# Shaping a nanobody against 6-carboxy-5,6,7,8-tetrahydropterin synthase

The starting design is a 113-residue nanobody that rests against 6-carboxy-5,6,7,8-tetrahydropterin synthase from Alphaproteobacteria, using its three CDR loops and one framework face. All structures and outcomes here are computed, so experiments might show something different.

Target sequence: MYRLCKEFRFESAHKLQRKIKSEESSQIHGHSYRVEIILKGKPNQKTGMIDDAELIETRFSDIKRKLNHKLLNDIEGLSVPTIENISFFIWKELKPIFPGLDKVIVYRDSLFESCSYSEEVY

Starting nanobody: QVQLQESGGGLVQAGGSLRLSCAASGNVSLSGMAGWYRQAPGKEREFVAAIFSDGYTLYADSVKGRFTISRDNAKNTVYLQMNSLKPEDTAVYYCASLEGDYWGQGTQVTVSS

Structure prediction before any mutation:
């Protein structure tokens, strides 16, 4: 089995949520994100590709456009825009398109943290 | 230690204009993602505008067409041009470096009717 990893980056802003006093200086108000998307499969014998390269490029660009330069809190499914929820949001958008979707990983590199989402096979 | 300093606030009549500045010092850079937020008395701090690392700008609906965020990377400074001001724009305006989680101390803007 092969794994194809494709990466994109996006930047977003967040609406601040009501907090008890003193939290405003520590609230997350926007981030740069790095997203890794992993497709797993065997290359097609005629094309040599795990999946259609043009479709991969187009659909990954569509996901980037939904997230990039946005207030994430305004996006349905991201009212709480954690990396957990972002990874799941991206998964839900791509899994119907790419049956070989293996994993989505969302990084906040400035905070040295990441979250991956995959469906476990039981 | 304050590393972001807002300036340019004040009292202005409705329909007037103000230009806010935010200067960064030390190791804080405004060349990444930076933004403006505001807080009126008794209200939550709300998003106003952002400028992203590639220069793309984003505005809250309440200020679109009236406010313009801009940046001068050579001066490590971000600006908010506020035109057609309304009494509901009255607030303390805060500059933020979104990448470093830094905030300024705020500058008061008061718009009288």
């Amino acid at each position: 089995m092969y794994r194809l990893c494709k990466e994109f980056r996006f930047e977003s802003a967040h609406k601040l949520q009501r907090k008890i006093k003193s939290e405003e200086s520590s609230q997350i108000h926007g981030h740069s994100y790095r997203v890794e998307i992993i497709l797993k499969g065997k290359p097609n014998q005629k094309t040599g590709m795990i999946d259609d390269a043009e479709l991969i490029e187009t659909r990954f660009s569509d996901i980037k456009r939904k997230l990039n330069h946005k207030l994430l809190n305004d996006i349905e499914g991201l009212s709480v825009p954690t990396i957990e929820n972002i990874s799941f949001f991206i998964w839900k958008e791509l899994k119907p398109i790419f049956p070989g979707l293996d994993k989505v990983i969302v990084y906040r590199d400035s905070l040295f943290e990441s979250c991956s989402y995959s469906e476990e096979v039981y | 230690q304050v590393q972001l300093q807002e300036s340019g606030g004040g009292l202005v009549q409705a329909g007037g204009s103000l230009r806010l500045s935010c200067a960064a010092s030390g190791n804080v850079s405004l060349s990444g993602m930076a933004g403006w937020y505001r807080q009126a008395p008794g209200k939550e701090r709300e998003f106003v505008a952002a400028i992203f690392s590639d220069g793309y700008t984003l505005y809250a609906d309440s200020v679109k067409g009236r406010f313009t965020i801009s940046r001068d990377n050579a001066k490590n400074t971000v600006y908010l041009q506020m035109n057609s001001l309304k009494p509901e724009d009255t607030a303390v305006y805060y500059c933020a470096s979104l990448e470093g989680d830094y905030w300024g101390q705020g500058t008061q803007v008061t718009v009288s009717s």

Numbering is sequential along each chain rather than following an antibody scheme. Residues belong to the binder unless marked as the target's.

CDR2 lies across target Glu11 and Ser12, in a strand, and the target loop from His69 to Leu71. Met33 of CDR1 meets target Glu11, Gly30 and His31. Framework residues Tyr37 and Trp103 join Leu98 of CDR3 around target His29. Each trial edits the best design so far, called the parent.

## Trial 1

Problem: What does E99D+G100L do, shortening an acid and replacing a glycine in CDR3?

Solution: It is predicted to be strongly deleterious. Glu99 only grazes target Ser110 and Gly100 has no steady partner, so the contacts do not explain why the variant cannot be placed reliably.

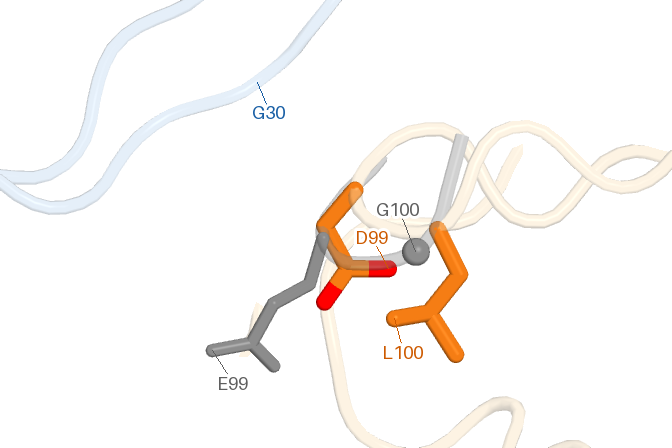
E99D+G100L near target Gly30, with old side chains in gray, new ones in orange and target residues in blue. Dashes in these pictures mark polar contacts in a single prediction; only those that persist from model to model count as bonds in the text.

## Trial 2

Problem: How does M33R+D54Q fare, adding a positive charge to CDR1 and removing a negative one from CDR2?

Solution: Predicted binding diminishes sharply. In the parent, Met33 lies against target Glu11, Gly30 and His31, and Asp54 hydrogen-bonds to target His69. The variant has no dependable pose. Both edits might seem to suit the target's acidic Glu11, but fit may matter more than charge.

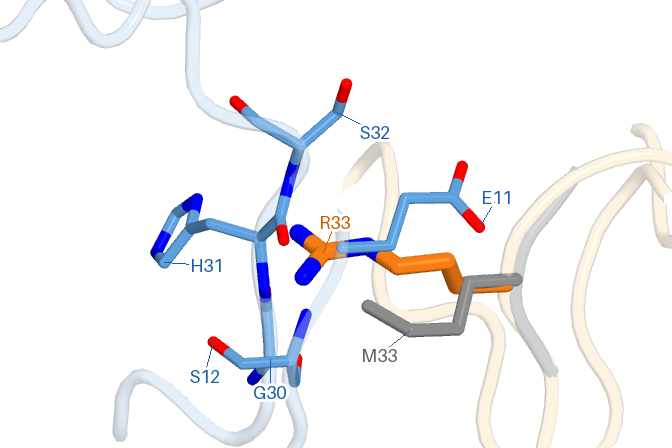
M33R laid onto the parent's pose, with target Glu11, Ser12, Gly30, His31 and Ser32.

## Trial 3

Problem: What follows from S53Y, which puts an aromatic ring at a small CDR2 position?

Solution: The edit is predicted to diminish binding greatly. Ser53 hydrogen-bonds to target Glu11 through both backbone and side chain. With tyrosine, the nanobody's placement becomes uncertain, perhaps because the ring lacks room beside that strand.

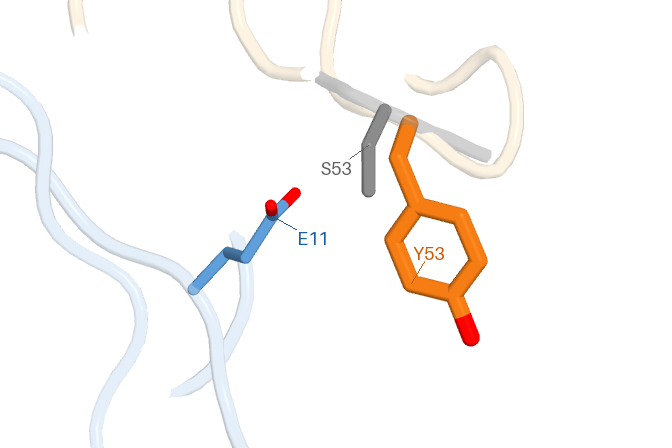
S53Y beside target Glu11.

## Trial 4

Problem: What happens with D54I+L98T, making CDR2 more hydrophobic and CDR3 more polar?

Solution: A strongly deleterious effect is predicted, with no clear binding mode. Isoleucine cannot reproduce Asp54's hydrogen bond to target His69, and threonine offers target His29 less nonpolar surface than Leu98 does. Either could be responsible.

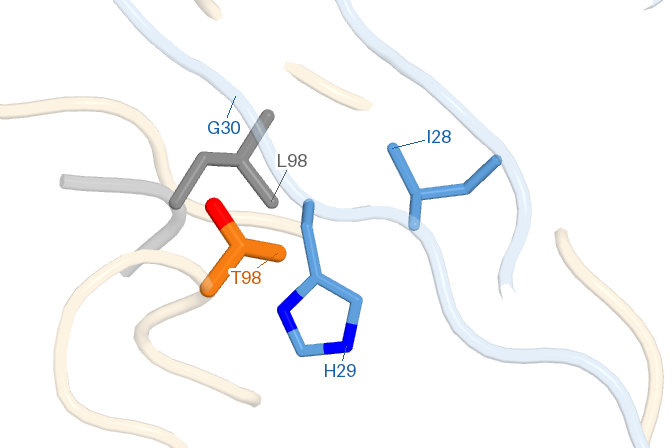
L98T with target Ile28, His29 and Gly30.

## Trial 5

Problem: D54L+E99I trades two acids for hydrophobic residues. How does the design respond?

Solution: Binding is predicted to diminish markedly. Leu54 removes a like charge near target Glu11, but only brushes that residue and gives up the bond to target His69. Ile99 scarcely reaches target Gly30. The nanobody shifts, separating Tyr37 from target His14 and Leu16, and Glu44 from target Arg18. The new hydrophobic groups apparently find little to bury against.

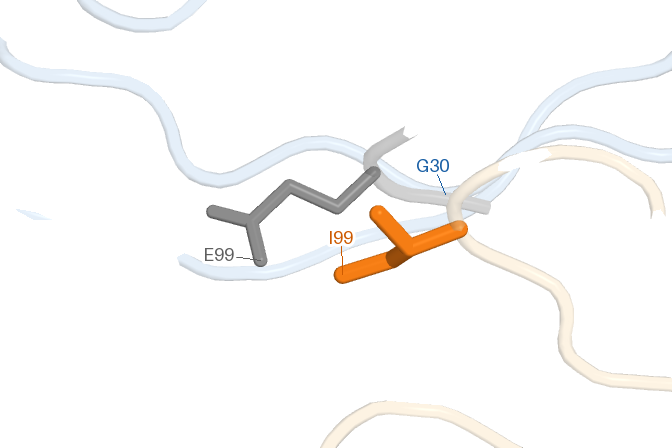
E99I near target Gly30.

## Trial 6

Problem: What comes of L58W+E99D, enlarging a CDR2 side chain and shortening one in CDR3?

Solution: The pair is predicted to be beneficial, and this variant becomes the parent. Trp58 keeps leucine's contacts with target Lys70 and Leu71, adds target Ala13, Ile28 and His69, and hydrogen-bonds to that histidine's backbone. Asp99 merely skims target Gly30.

The pose shifts: Phe47 meets target Ile28, and Tyr37 leaves target His14 and Leu16 to bond with the same isoleucine's backbone. A broad indole bridging the target's strands and loop is a plausible cause of the gain, though this trial does not separate the edits.

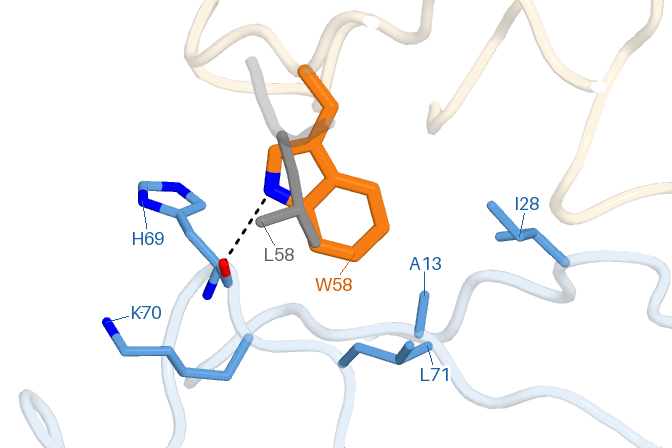
L58W among target Ala13, Ile28, His69, Lys70 and Leu71.

## Trial 7

Problem: How does Y56N, exchanging a CDR2 ring for a small amide, compare with the new parent?

Solution: It is predicted to be highly deleterious. Tyr56 rests against target His69, and the asparagine variant finds no settled pose. A flat ring probably gives the histidine a surface that a short amide cannot.

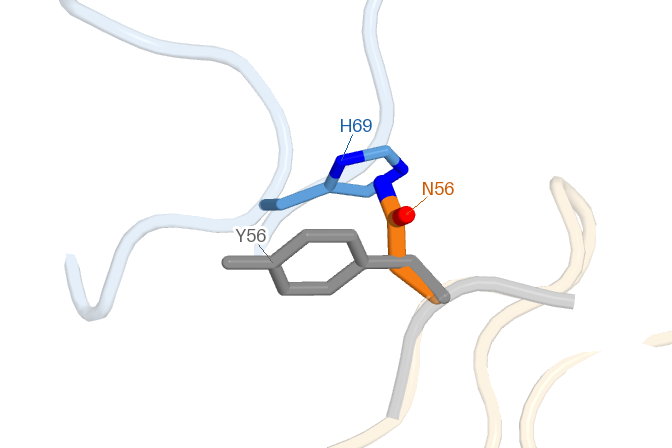
Y56N laid onto the parent's pose, beside target His69.

## Trial 8

Problem: What is the effect of V28I+W58K, a conservative CDR1 edit paired with a lysine in CDR2?

Solution: The prediction is a large loss of binding, without a reliable placement. Val28 has no steady target contact, whereas Trp58 spans target Ala13, Ile28 and His69 to Leu71. A slender, charged lysine seems unlikely to fill that space, making it the likelier cause.

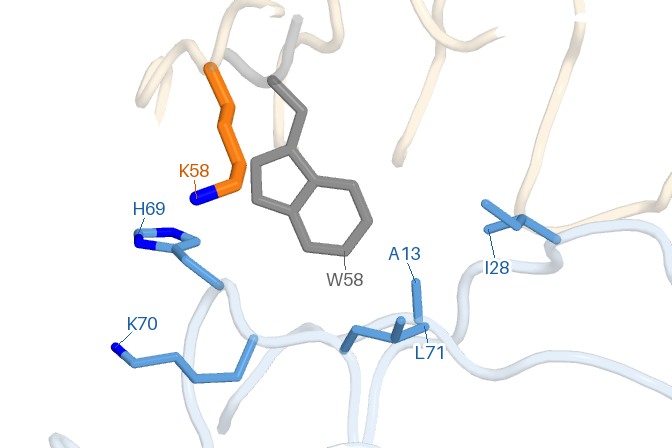
W58K with target Ala13, Ile28, His69, Lys70 and Leu71.

## Trial 9

Problem: Where does F52N+D101N lead, with an asparagine in both CDR2 and CDR3?

Solution: Modelled binding diminishes steeply, and the pose is left undefined. Phe52 covers target Glu11, Ser12 and His69, while Asp101 has no lasting partner in this parent. Losing the phenyl ring is the more obvious explanation, but it is not isolated.

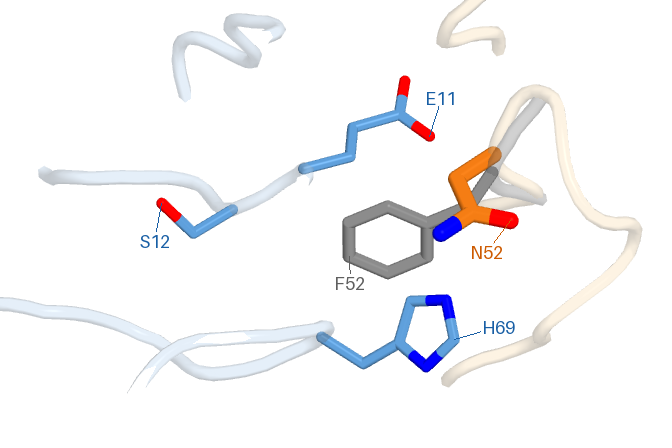
F52N laid onto the parent's pose, with target Glu11, Ser12 and His69.

## Trial 10

Problem: What does a longer amide do in CDR2, through Y56Q?

Solution: This edit is predicted to be strongly deleterious. No trustworthy pose remains once Tyr56's ring is taken from target His69. Asparagine and glutamine fare alike, suggesting that extra reach does not replace aromatic surface.

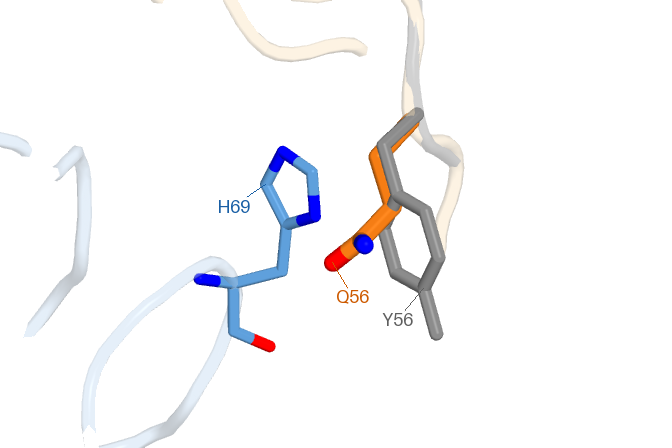
Y56Q laid onto the parent's pose, next to target His69.

## Trial 11

Problem: How does CDR2 take D54E+Y56I, a longer acid and a branched hydrophobic residue?

Solution: The pair is predicted to diminish binding severely, leaving the placement in doubt. Asp54 and Tyr56 both touch target His69. Glutamate may misalign aspartate's hydrogen bond, and isoleucine lacks tyrosine's flat face.

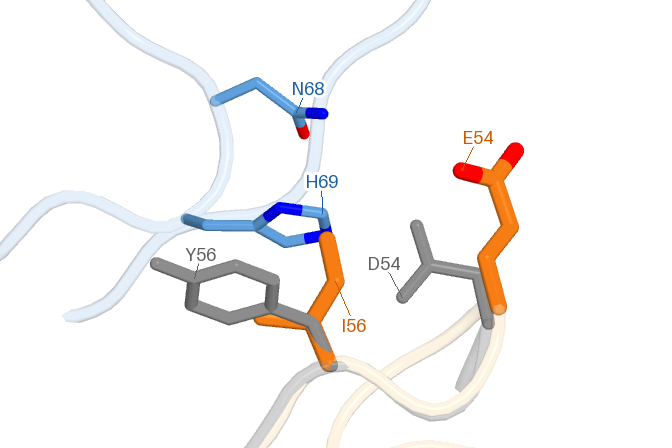
D54E+Y56I laid onto the parent's pose, with target Asn68 and His69.

## Trial 12

Problem: What if that longer acid has a small neighbour, in D54E+Y56A?

Solution: The predicted effect is again very deleterious, with no convincing pose. Alanine removes most of the surface that meets target His69. Reducing bulk does not rescue the design, although D54E's own effect remains unknown.

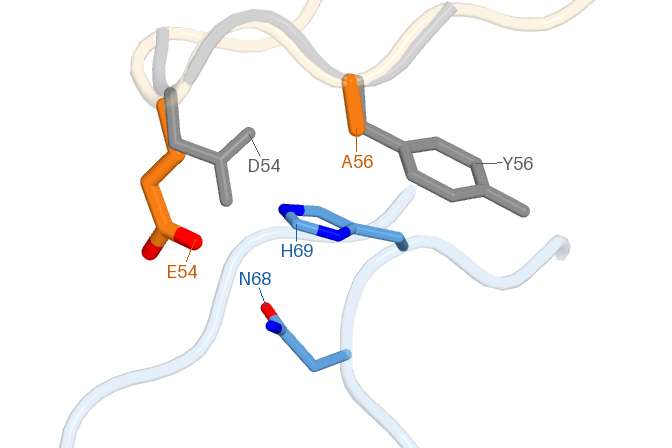
D54E+Y56A beside target Asn68 and His69.

## Trial 13

Problem: S53T+D54W enlarges two adjacent CDR2 residues. What results?

Solution: Binding is expected to diminish greatly, and the variant cannot be positioned with confidence. Ser53 and Asp54 hydrogen-bond to target Glu11 and His69, respectively. An added methyl group and a bulky indole may crowd this polar spot.

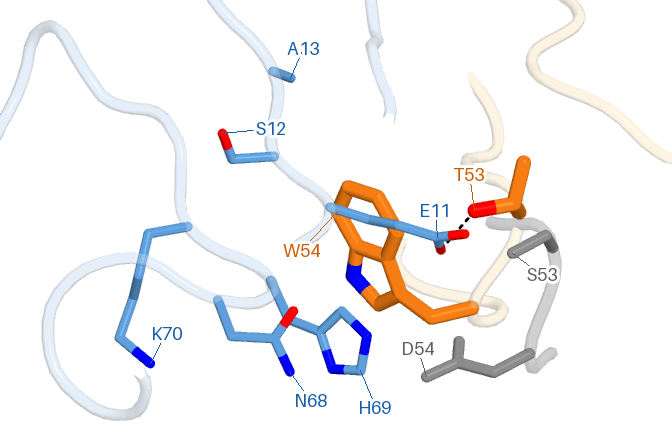
S53T+D54W with target Glu11, Ser12, Ala13, Asn68, His69 and Lys70.

## Trial 14

Problem: What does G100L do as a single CDR3 edit on this parent?

Solution: It is predicted to boost binding and is carried forward. Where glycine has no steady contact, Leu100 leans on target Ser110, in a helix. Met33 gains target Gly30, and Phe52 gains target Ala13. The added packing seems to outweigh the lost hydrogen bonds from Ser53 to target Glu11 and from Trp58 to target His69.

This variant differs from that of trial 1 only by L58W, so the same CDR3 sequence fares very differently with tryptophan at position 58.

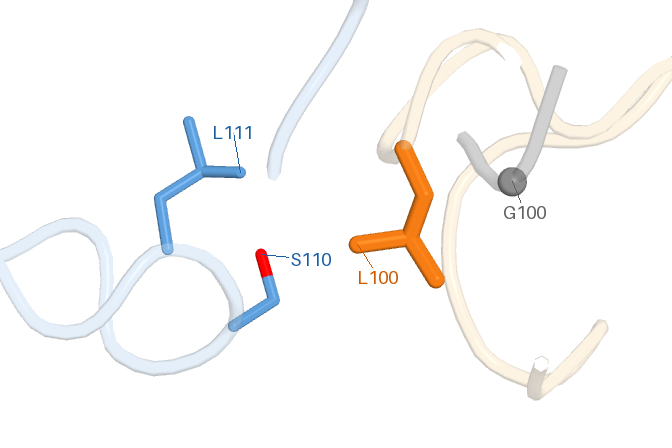
G100L near target Ser110 and Leu111.

## Trial 15

Problem: How does L100T fare, making that CDR3 side chain smaller and polar?

Solution: It is predicted to be deleterious. Thr100 does not hold leucine's contact with target Ser110, and Asp101 loses a hydrogen bond to target Gln27. Leucine's reach probably helps seat the loop, even though its partner is polar.

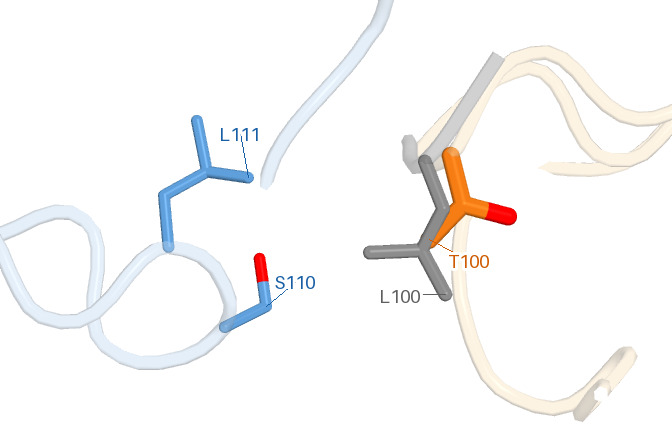
L100T near target Ser110 and Leu111.

## Trial 16

Problem: What happens when Y56F+L98D removes a CDR2 hydroxyl and adds a CDR3 acid?

Solution: Predicted binding diminishes sharply. Phe56 still meets target His69, but Asp98 loses Leu98's backbone-to-backbone hydrogen bond with target Gly30 and only grazes its surroundings. The pose shifts, taking Met33 and Phe52 off target Ala13, and a restored bond from Ser53 to target Glu11 does not compensate. L98D looks more disruptive, though neither edit is tested alone.

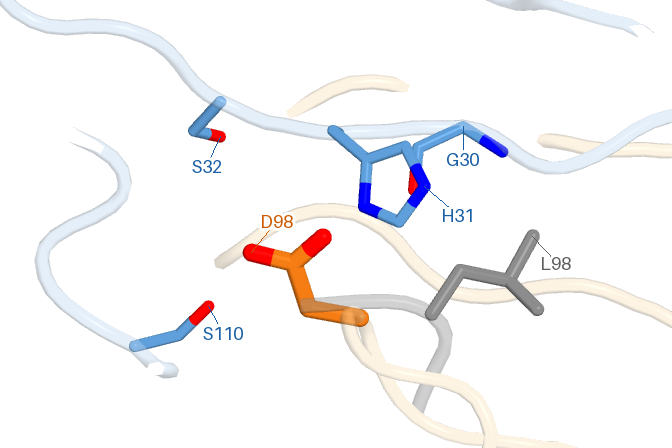
L98D with the parent laid onto the new pose, showing target Gly30, His31, Ser32 and Ser110.

## What this target wants from a binder

The best design comes from trial 14 and carries L58W+E99D+L100 in place of glycine, that is, L58W+E99D+G100L. It is predicted to bind far better than the start, with a confidently modelled interface.

Final nanobody: QVQLQESGGGLVQAGGSLRLSCAASGNVSLSGMAGWYRQAPGKEREFVAAIFSDGYTWYADSVKGRFTISRDNAKNTVYLQMNSLKPEDTAVYYCASLDLDYWGQGTQVTVSS

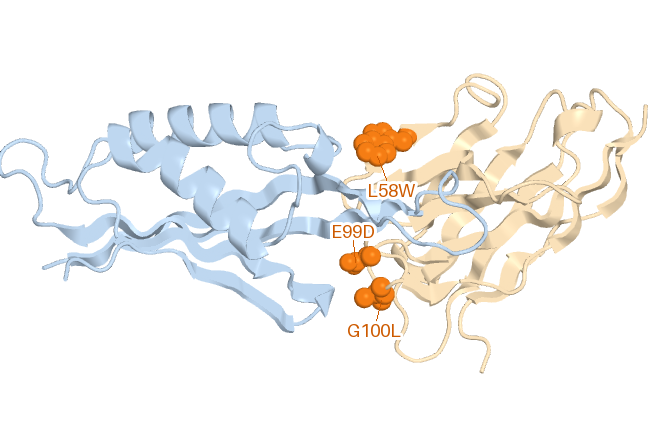
The final complex, with the target pale blue, the binder pale orange and side chains that differ from the start as orange spheres.

The predictions favor an aromatic CDR2: Phe52 over target Glu11 to Ala13, Tyr56 against target His69, and Trp58 bridging target Ala13, Ile28, Lys70 and Leu71. Between the rings they favor short, polar Ser53 and Asp54. The aspartate bonds to target His69, although it is never edited alone.

In CDR3, they favor leucine's reach at position 100 and an intact backbone bond from Leu98 to target Gly30. Asp99 hydrogen-bonds to target His31 and Ser110, and Asp101 to target Gln27. Met33, Tyr37 and Phe47 gather around target Ile28, with further framework support from Glu44 and Trp103.

The predictions argue against amides at position 56, tyrosine at 53 and threonine at 100. Paired edits also caution against replacing Phe52 or Asp54, or placing charges at 33, 58 or 98. Context matters too: Asp99 with Leu100 is favored alongside Trp58 and disfavored alongside Leu58.